# A minibinder against the cell division protein ZapB

The target is the cell division protein ZapB from Gemmatimonadota.

Target sequence: MSVYHYERPDQKAMADLEQLLHHLAEELAGWRRRTLKAEAELQEVRANGGVLAGPELNQSRQRVIELEMENQALRQRIDGAKERLKALTGRITFMEQHGGGNAA

Starting binder: MTKEERLAELKEELAYLEKQSAIQEEKFKAYQKLRDKMFEDPKPANSSNRKAAKEFIETALIFMKRLMRILKNAIEATKKQIAALE

The predicted pose of the binder on its target:
Amino acid sequence: MSVYHYERPDQKAMADLEQLLHHLAEELAGWRRRTLKAEAELQEVRANGGVLAGPELNQSRQRVIELEMENQALRQRIDGAKERLKALTGRITFMEQHGGGNAA
Amino acid sequence: MTKEERLAELKEELAYLEKQSAIQEEKFKAYQKLRDKMFEDPKPANSSNRKAAKEFIETALIFMKRLMRILKNAIEATKKQIAALE
């Protein structure tokens, strides 16, 4: 007889999810800092009536494009993490409804 | 299996479950701190990804509470089986 067949949460999958969460939090903080800086630079350009020369304005546009691409990649990583957690949650729900394997 | 062998197996299982429960409690506390840190910023810029990450963290906390409940129930069941044999 064994009481431990509650389908032990996949410890590797849980550790991977925790590492992913940590990584996402760090990535969001870095992206936030860079985005705030880029927005402030563009706001300063607009406040000066757009008098900056074309190369300087092009550098600012390129930074915004790069940050938008980073932002999209972060969304994809967050969505992937959500799907992994959904799968783990579904497994737990199934175990709760069907006795988690051996209930005897 | 002898009564003594069954008791030893159950006591080993209980020790494992109690260790896992303690680990999950520490992880839950760490996730709560991470969530609190993410709410610390009063002016998040371009907040869509930040909101999505907060939703992920809240869902992970719910999952961890369910896991801790499953572990607690398994611990109590194991203790009852040990008591029945002693």

All structures and binding effects described here are computed predictions, not measurements.

## Contacts along the two helices and the loop

Round 1 places Y31T/N49D/A52T/T78F in the starting design, the initial baseline, and likely makes a poorer binder. No reliable complex emerges, so only the old contacts offer clues. Binder Tyr31 packs against target Glu18 and Leu21, a reach threonine probably lacks. Binder Asn49 hydrogen-bonds to the side chain and backbone of target Asn71, and aspartate has no amide donor to offer. Binder Ala52 and Thr78 only graze the target.

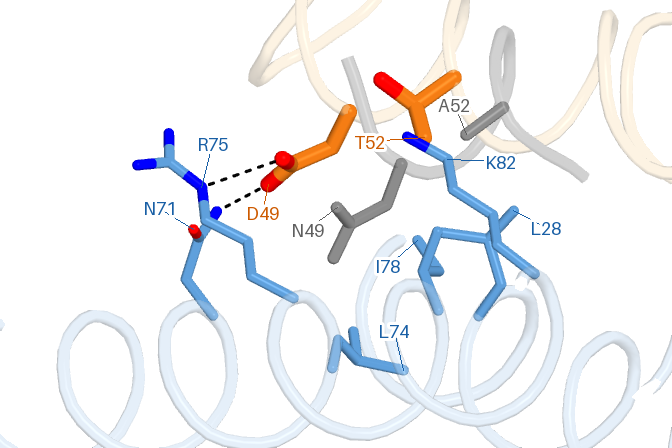
N49D and A52T near target Asn71, Arg75, Ile78 and Lys82, with old side chains gray, new ones orange and target residues blue. The close-ups each come from a single predicted structure, whose polar contacts are dashed; the text follows the consensus of the predictions, so the two can differ.

Applied to the baseline in round 2, E13R/A45L/M64Y is predicted to be detrimental to binding. In the first helix, binder Glu13 gives up its salt bridge with target Arg8. Larger side chains replace binder Ala45, in the loop against target Leu36, and binder Met64, in the second helix against target Met14. The variant's position on the target is uncertain, and no mutation can be singled out.

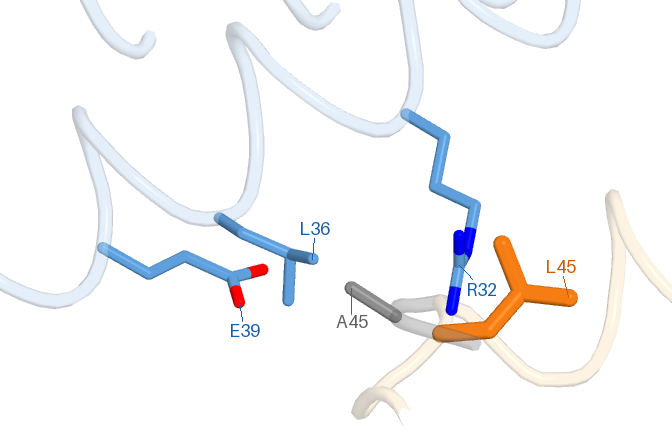
A45L near target Arg32, Leu36 and Glu39.

In round 3, the Y16M/Q20T/S48W/T78F variant shows reduced predicted binding, with no trustworthy arrangement. Binder Tyr16 and Gln20 both hydrogen-bond to target Gln11, and the tyrosine also rests on target Arg8. Methionine lacks the hydroxyl and threonine is shorter than glutamine, so both bonds may suffer. Binder positions 48 and 78 acquire large rings where contact was marginal.

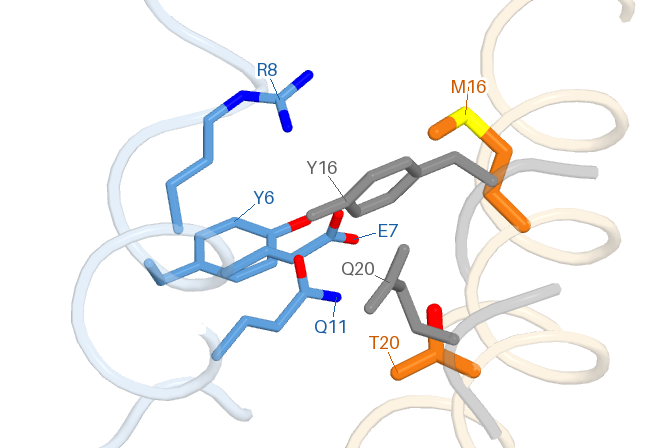
Y16M and Q20T near target Tyr6, Arg8 and Gln11.

## Salt bridges and the nonpolar core

Predicted affinity goes down for K27S/E55D/R66S in round 4. The mutations touch three salt bridges: binder Lys27 with target Glu18, binder Glu55 with target Lys82, and binder Arg66 with target Glu96. The arginine also packs on target Ile92 and hydrogen-bonds to target Thr93. The serines remove charge and length, while aspartate keeps the charge on a shorter arm, which together may explain why the model cannot settle the complex.

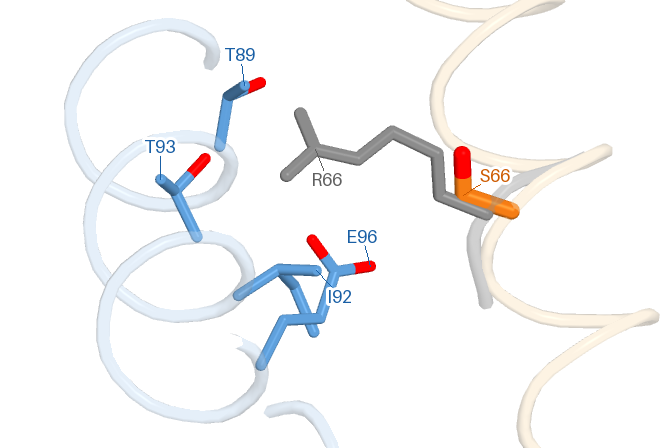
R66S laid onto the baseline pose, near target Ile92, Thr93 and Glu96.

Round 5 puts R6Q/F56L/A60E/R66D in the binder and likely weakens it, leaving its placement unresolved. Binder Phe56 lies against target Leu21, Ala81, Lys82 and Leu85. Beyond shrinking that residue, the variant puts a charge at binder position 60, near target Leu85, and turns binder Arg66 into an acid that could repel target Glu96. Binder Arg6 has no lasting contact to lose.

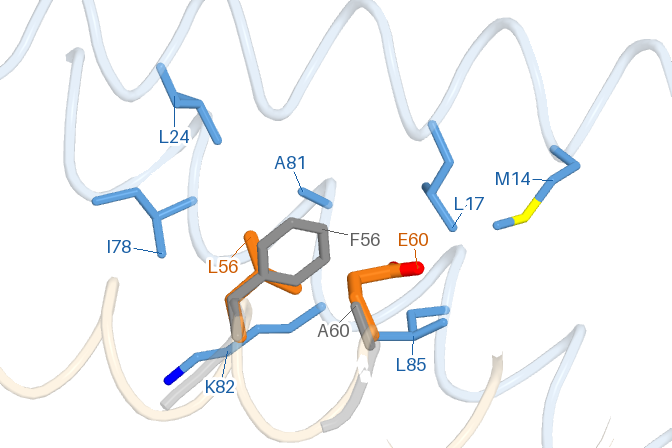
F56L and A60E laid onto the baseline pose, near target Leu17, Ala81, Lys82 and Leu85.

In round 6, K27Y/L67I is predicted to harm binding. Tyrosine cannot reproduce the salt bridge from binder Lys27 to target Glu18, although it can donate a hydrogen bond. Binder Leu67 makes no steady contact, and isoleucine is somewhat less suited to a helix. With no dependable model of the variant, the cause stays open.

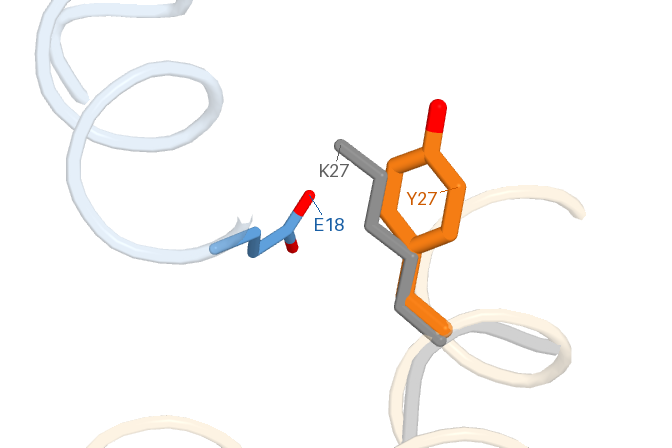
K27Y laid onto the baseline pose, beside target Glu18.

The Y31D/L34M/N49D/F56M variant of round 7 binds less well in the prediction and finds no definite orientation. Binder Tyr31, Leu34 and Phe56 all pack on target Leu21. Two become flexible methionines, and the tyrosine becomes an acid near target Glu18, plausibly a poor match. Binder Asn49 again loses the amide that pairs with target Asn71.

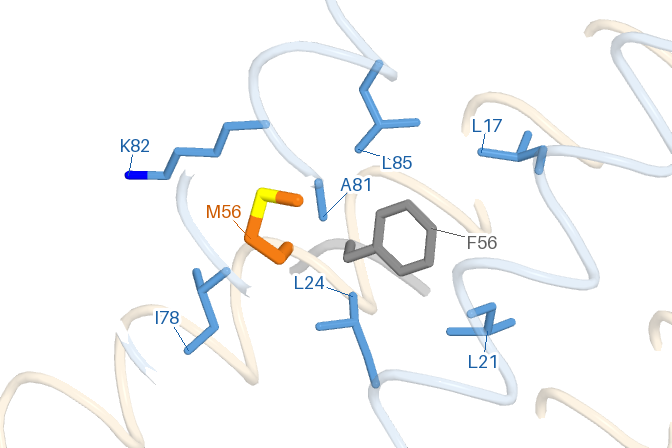
F56M near target Leu21, Ala81, Lys82 and Leu85.

Computed affinity falls in round 8 with L34A/I57L/L67D/A74P, and the complex is ill defined. Binder Leu34 covers target Leu21 and Ala25, which alanine can hardly do, while binder Ile57, also on target Leu21, changes only in shape. Binder Leu67 and Ala74 have no regular partners, but aspartate and especially proline could destabilize the second helix.

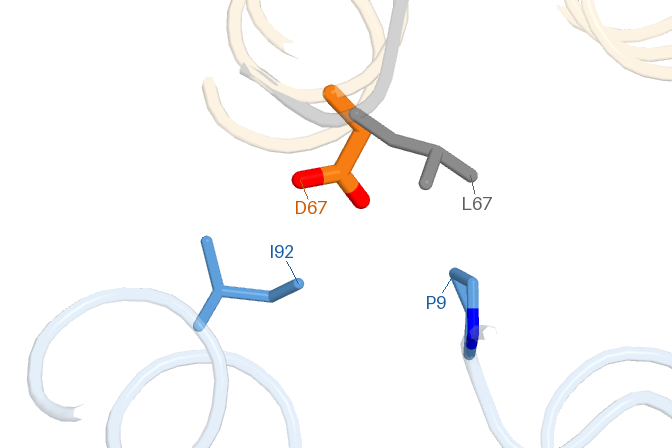
L67D laid onto the baseline pose, near target Pro9 and Ile92.

## The loop and the flanks of the core

Round 9 introduces P44V/A45Q/N46K/A52D, likely giving a poorer binder than the baseline. In the binder's loop, Pro44 brushes target Arg32, Ala45 packs on target Leu36 and Asn46 on target Trp31. Replacing all three may reshape the loop, while binder position 52 gains a charge beside target Ile78 and Lys82. No credible complex is available to test these ideas, and the starting design remains the baseline.

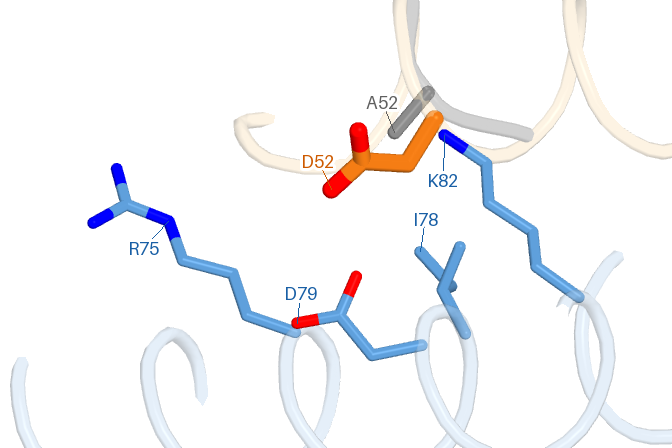
A52D laid onto the baseline pose, near target Arg75, Ile78, Asp79 and Lys82.

Applied in round 10, E13R/K29P/F56I/M64Y is predicted to be beneficial and becomes the baseline. The binder shifts on the target. Its Ile56 keeps the phenylalanine's contacts with target Ala81, Lys82 and Leu85 but trades target Leu21 for Ile78. Binder Tyr64 moves onto target Leu21, where the methionine lay on target Met14. Binder Arg13 only skims target Ala103, and binder Pro29 has no steady partner.

The salt bridges to target Arg8 and Lys82 disappear, as does some packing on target Met14 and Ile92, so the gain may come from a better overall fit. E13R and M64Y also belong to the weaker variant of round 2, which suggests that their value depends on the accompanying mutations.

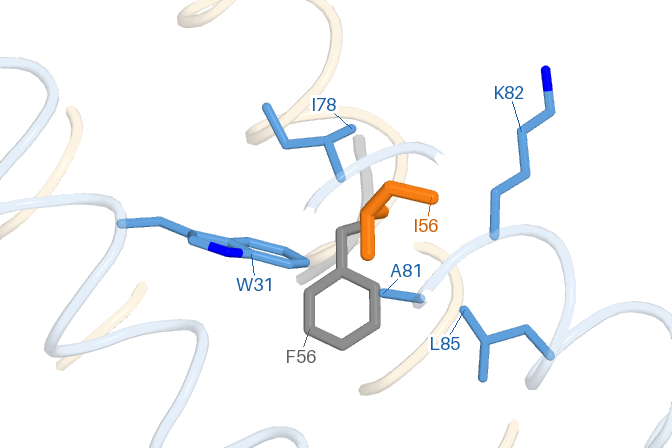
F56I with the old binder laid onto the new pose, near target Ile78, Ala81, Lys82 and Leu85.

In round 11, the M1F/R13I variant shows greatly reduced predicted binding and cannot be placed with any certainty. Binder Met1 has no stable contact and binder Arg13 only a faint one with target Ala103, so the contacts do not explain the drop. Both mutations may put nonpolar bulk on exposed surface.

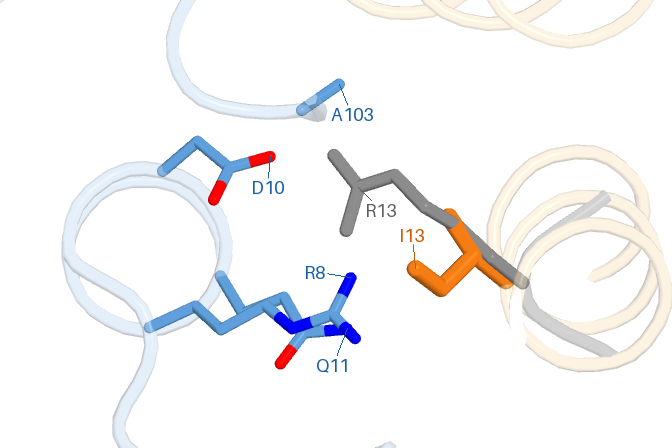
R13I laid onto the baseline pose, near target Arg8, Asp10, Gln11 and Ala103.

Predicted affinity stays about the same for Y16F/R50T in round 12, and the baseline is kept. The binder shifts, and its Phe16 lies along target Tyr6, Glu7 and Arg8, whereas the tyrosine packed on target Gln11. Binder Thr50 lightly touches target Leu28 and Arg32, where the arginine had no steady partner. Binder Ile70 and Leu71 regain packing on target Ile92 and Tyr6, respectively, but binder Ile56 leaves target Leu85. These changes seem to cancel.

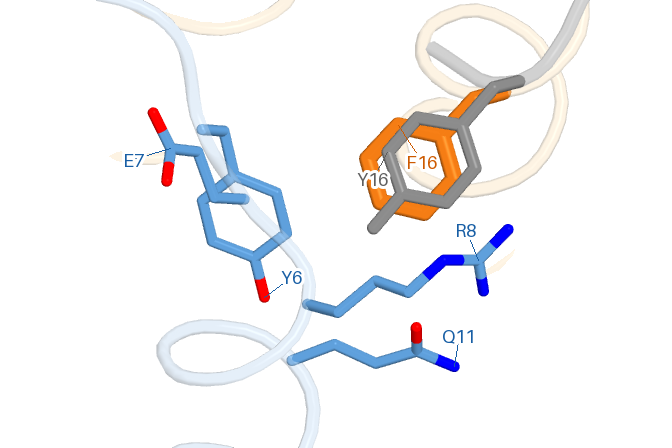
Y16F with the old binder laid onto the new pose, near target Tyr6, Glu7, Arg8 and Gln11.

Round 13 sets R6M/D41N/Y64D in the binder, likely making it far poorer, with no convincing complex. Neutralizing binder Asp41 removes the loop's salt bridge to target Arg32. Replacing binder Tyr64 puts a small acid where a ring covered target Leu21, and burying that charge would probably be costly. Binder Arg6 has no persistent contact.

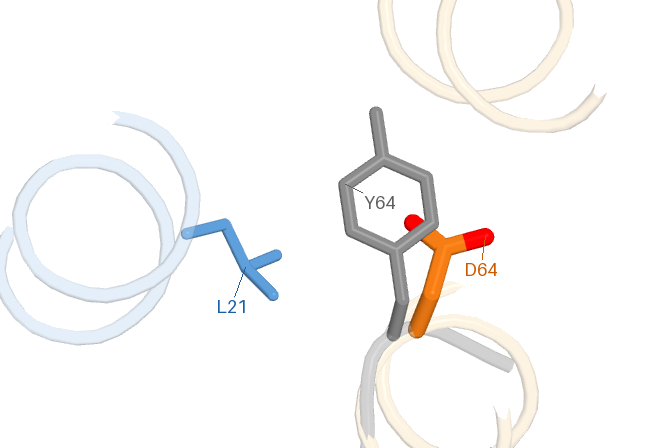
Y64D laid onto the baseline pose, beside target Leu21.

## The patch around target Ile92

In round 14, A8K/F63L is predicted to benefit binding and is carried forward. Binder Leu63 keeps the phenylalanine's contacts with target Leu85, Thr89 and Ile92, exchanging target Leu88 for Leu17. Nearby, binder Tyr64 gains packing and a hydrogen bond with target Glu18. Binder position 8 has no steady contact before or after, so the smaller leucine may be letting the helices fit more closely, although it is not tested alone.

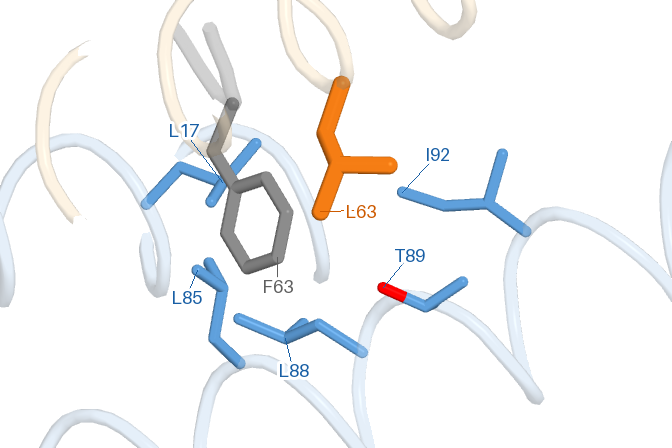
F63L among target Leu17, Leu85, Leu88, Thr89 and Ile92.

The K19R/A53I/R66Y variant of round 15 shows much weaker modelled binding. Binder Tyr66 still packs on target Ile92 and hydrogen-bonds to target Glu96, but the arginine's salt bridge and its bond to target Thr93 are gone. Binder Ile53 adds target Ile78 to the alanine's contact with target Leu28, while binder Ile56 loses target Ile78 and Ala81, perhaps through crowding. Binder Asn49 also loses its bond to the backbone of target Asn71, and binder position 19 still has no steady partner. New loop contacts with target Trp31, Arg32 and Thr35 apparently cannot compensate.

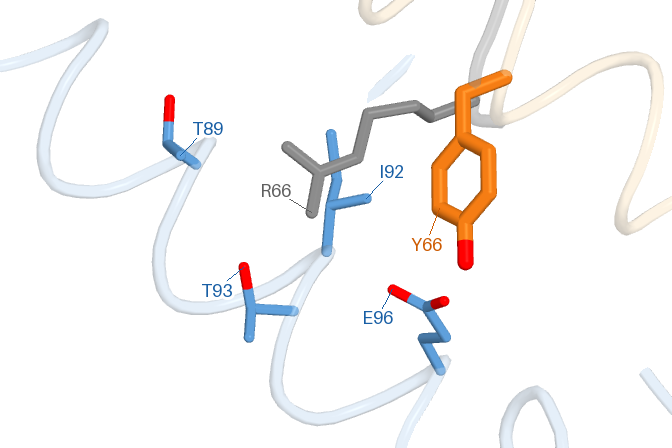
R66Y near target Thr89, Ile92, Thr93 and Glu96.

## The target helix from Ala15 to Arg32

Predicted affinity goes up for K27Y/A53L/L71N in round 16, and this variant becomes the baseline. In a shifted pose, binder Tyr27 replaces the lysine's salt bridge to target Glu18 with packing and hydrogen bonds to both that residue and target Ala15, the latter through its backbone. Binder Leu53 packs on target Leu24 and Ala25, where the alanine met target Leu28. Binder Asn71 hydrogen-bonds to target Arg8, which the leucine scarcely reached.

The binder's first helix gains packing on target Arg8, Gln11 and Glu18 while giving up some on Met14, Leu21 and Ala25. All three new side chains suit their surroundings, so none can take sole credit. Given round 6, the tyrosine probably needs the right neighbors or pose.

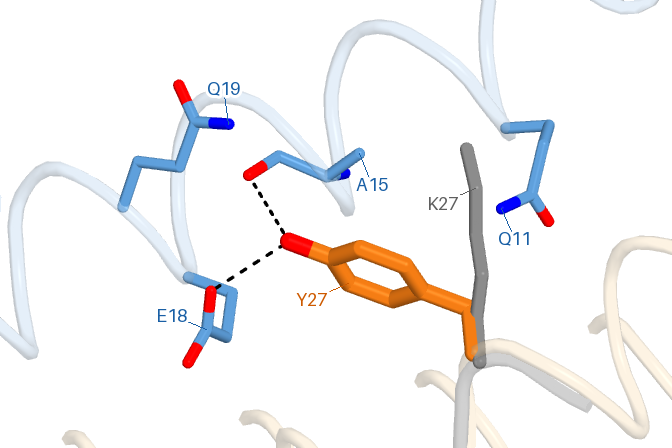
K27Y with the old binder laid onto the new pose, near target Gln11, Ala15, Glu18 and Gln19.

Round 17 puts Q24S/L53M in the binder, likely a step down from the baseline. Binder Met53 keeps target Leu24 and reaches Leu28 and Ile78, but leaves target Ala25 to binder Met38. Binder position 24 stays marginal, brushing target Met14 instead of Arg8 and Gln11. Binder Ile23, Ala30 and Arg50 lose their packing on target Gln11, Glu18 and Leu28, respectively, so a local gain may come at the expense of the wider fit.

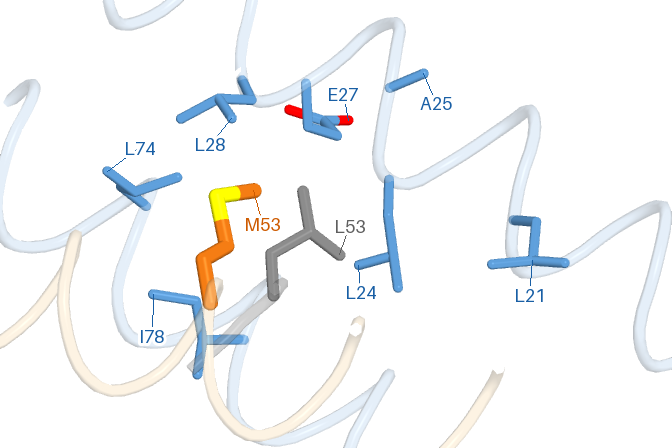
L53M near target Leu24, Ala25, Leu28 and Ile78.

Applied in round 18, K37E/N49V is predicted to be detrimental. Binder Lys37 forms a salt bridge with target Glu26, whereas glutamate makes no lasting contact. Binder Val49 keeps only the packing on target Arg75, losing the asparagine's hydrogen bonds to target Asn71 and its contacts with target Leu28 and Ile78. Binder Leu53 picks up target Ile78, but binder Tyr27 loses its hydrogen bonds. These polar losses probably account for the decline.

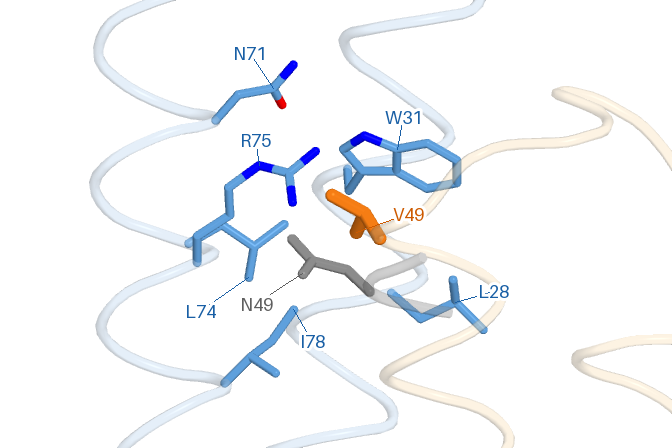
N49V near target Leu28, Asn71, Arg75 and Ile78.

In round 19, the R13E/A30E/S47E variant shows reduced predicted binding. Binder Glu47 forms a salt bridge with target Arg32, where the serine merely grazed target Trp31, and binder Leu53 gains target Ile78. However, binder Glu13 loses the arginine's packing and hydrogen bond with target Asn102. Binder Glu30 packs on target Glu18 as the alanine did, but brings like charges together. Repulsion and the lost contact plausibly outweigh the new bridge.

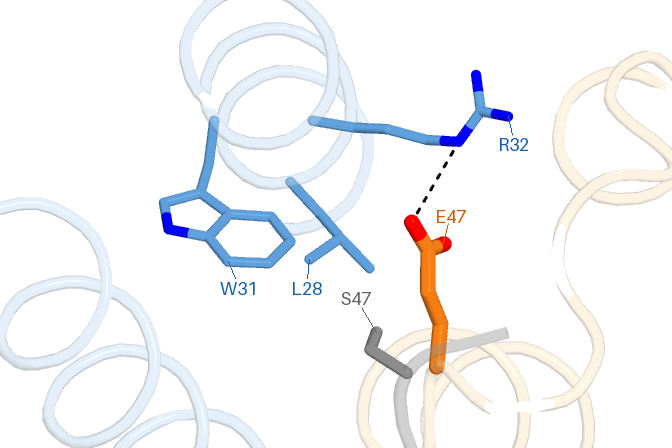
S47E near target Leu28, Trp31 and Arg32.

## The whole interface

The best design is that of round 16, carrying A8K/E13R/K27Y/K29P/A53L/F56I/F63L/M64Y/L71N. It is predicted to bind far better than the starting design, with a confidently modelled interface.

Final binder: MTKEERLKELKERLAYLEKQSAIQEEYFPAYQKLRDKMFEDPKPANSSNRKALKEIIETALILYKRLMRINKNAIEATKKQIAALE

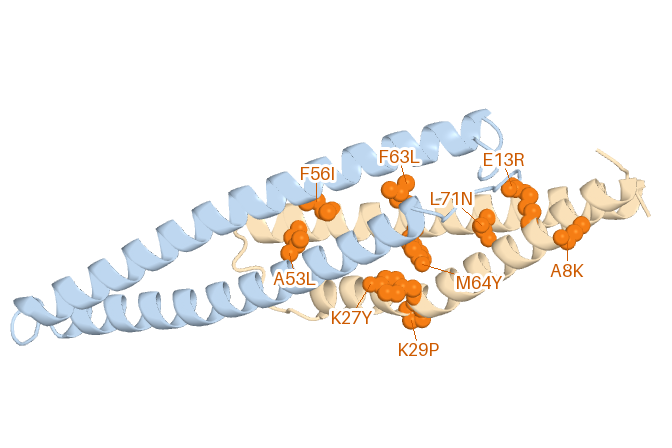
The final complex, with the target pale blue, the binder pale orange and side chains that differ from the start as orange spheres.

The predictions favor an aliphatic core. Binder Leu34, Leu53, Ile56, Ile57 and Leu63 together cover target Met14, Leu21, Leu24, Leu85, Leu88 and Ile92. Alongside it they favor rings that can both pack and hydrogen-bond: binder Tyr27 and Tyr31 near target Glu18, and binder Tyr64 on target Gln11 and Met14.

At the edges, they favor matched polar partners. Binder Asn49 pairs with target Asn71, and binder Asn71 with target Arg8. Positive side chains at binder positions 37 and 66 meet target Glu26 and Glu96, while binder Arg13 reaches target Asn102. Every variant replacing binder Asn49 or Arg66 is predicted to bind less well.

The predictions disfavor acids facing target Glu18, Glu26 or Glu96, charges against the nonpolar core, and new contacts gained by displacing established ones. Since every mutation is tried in combination, these preferences are best supported as a set.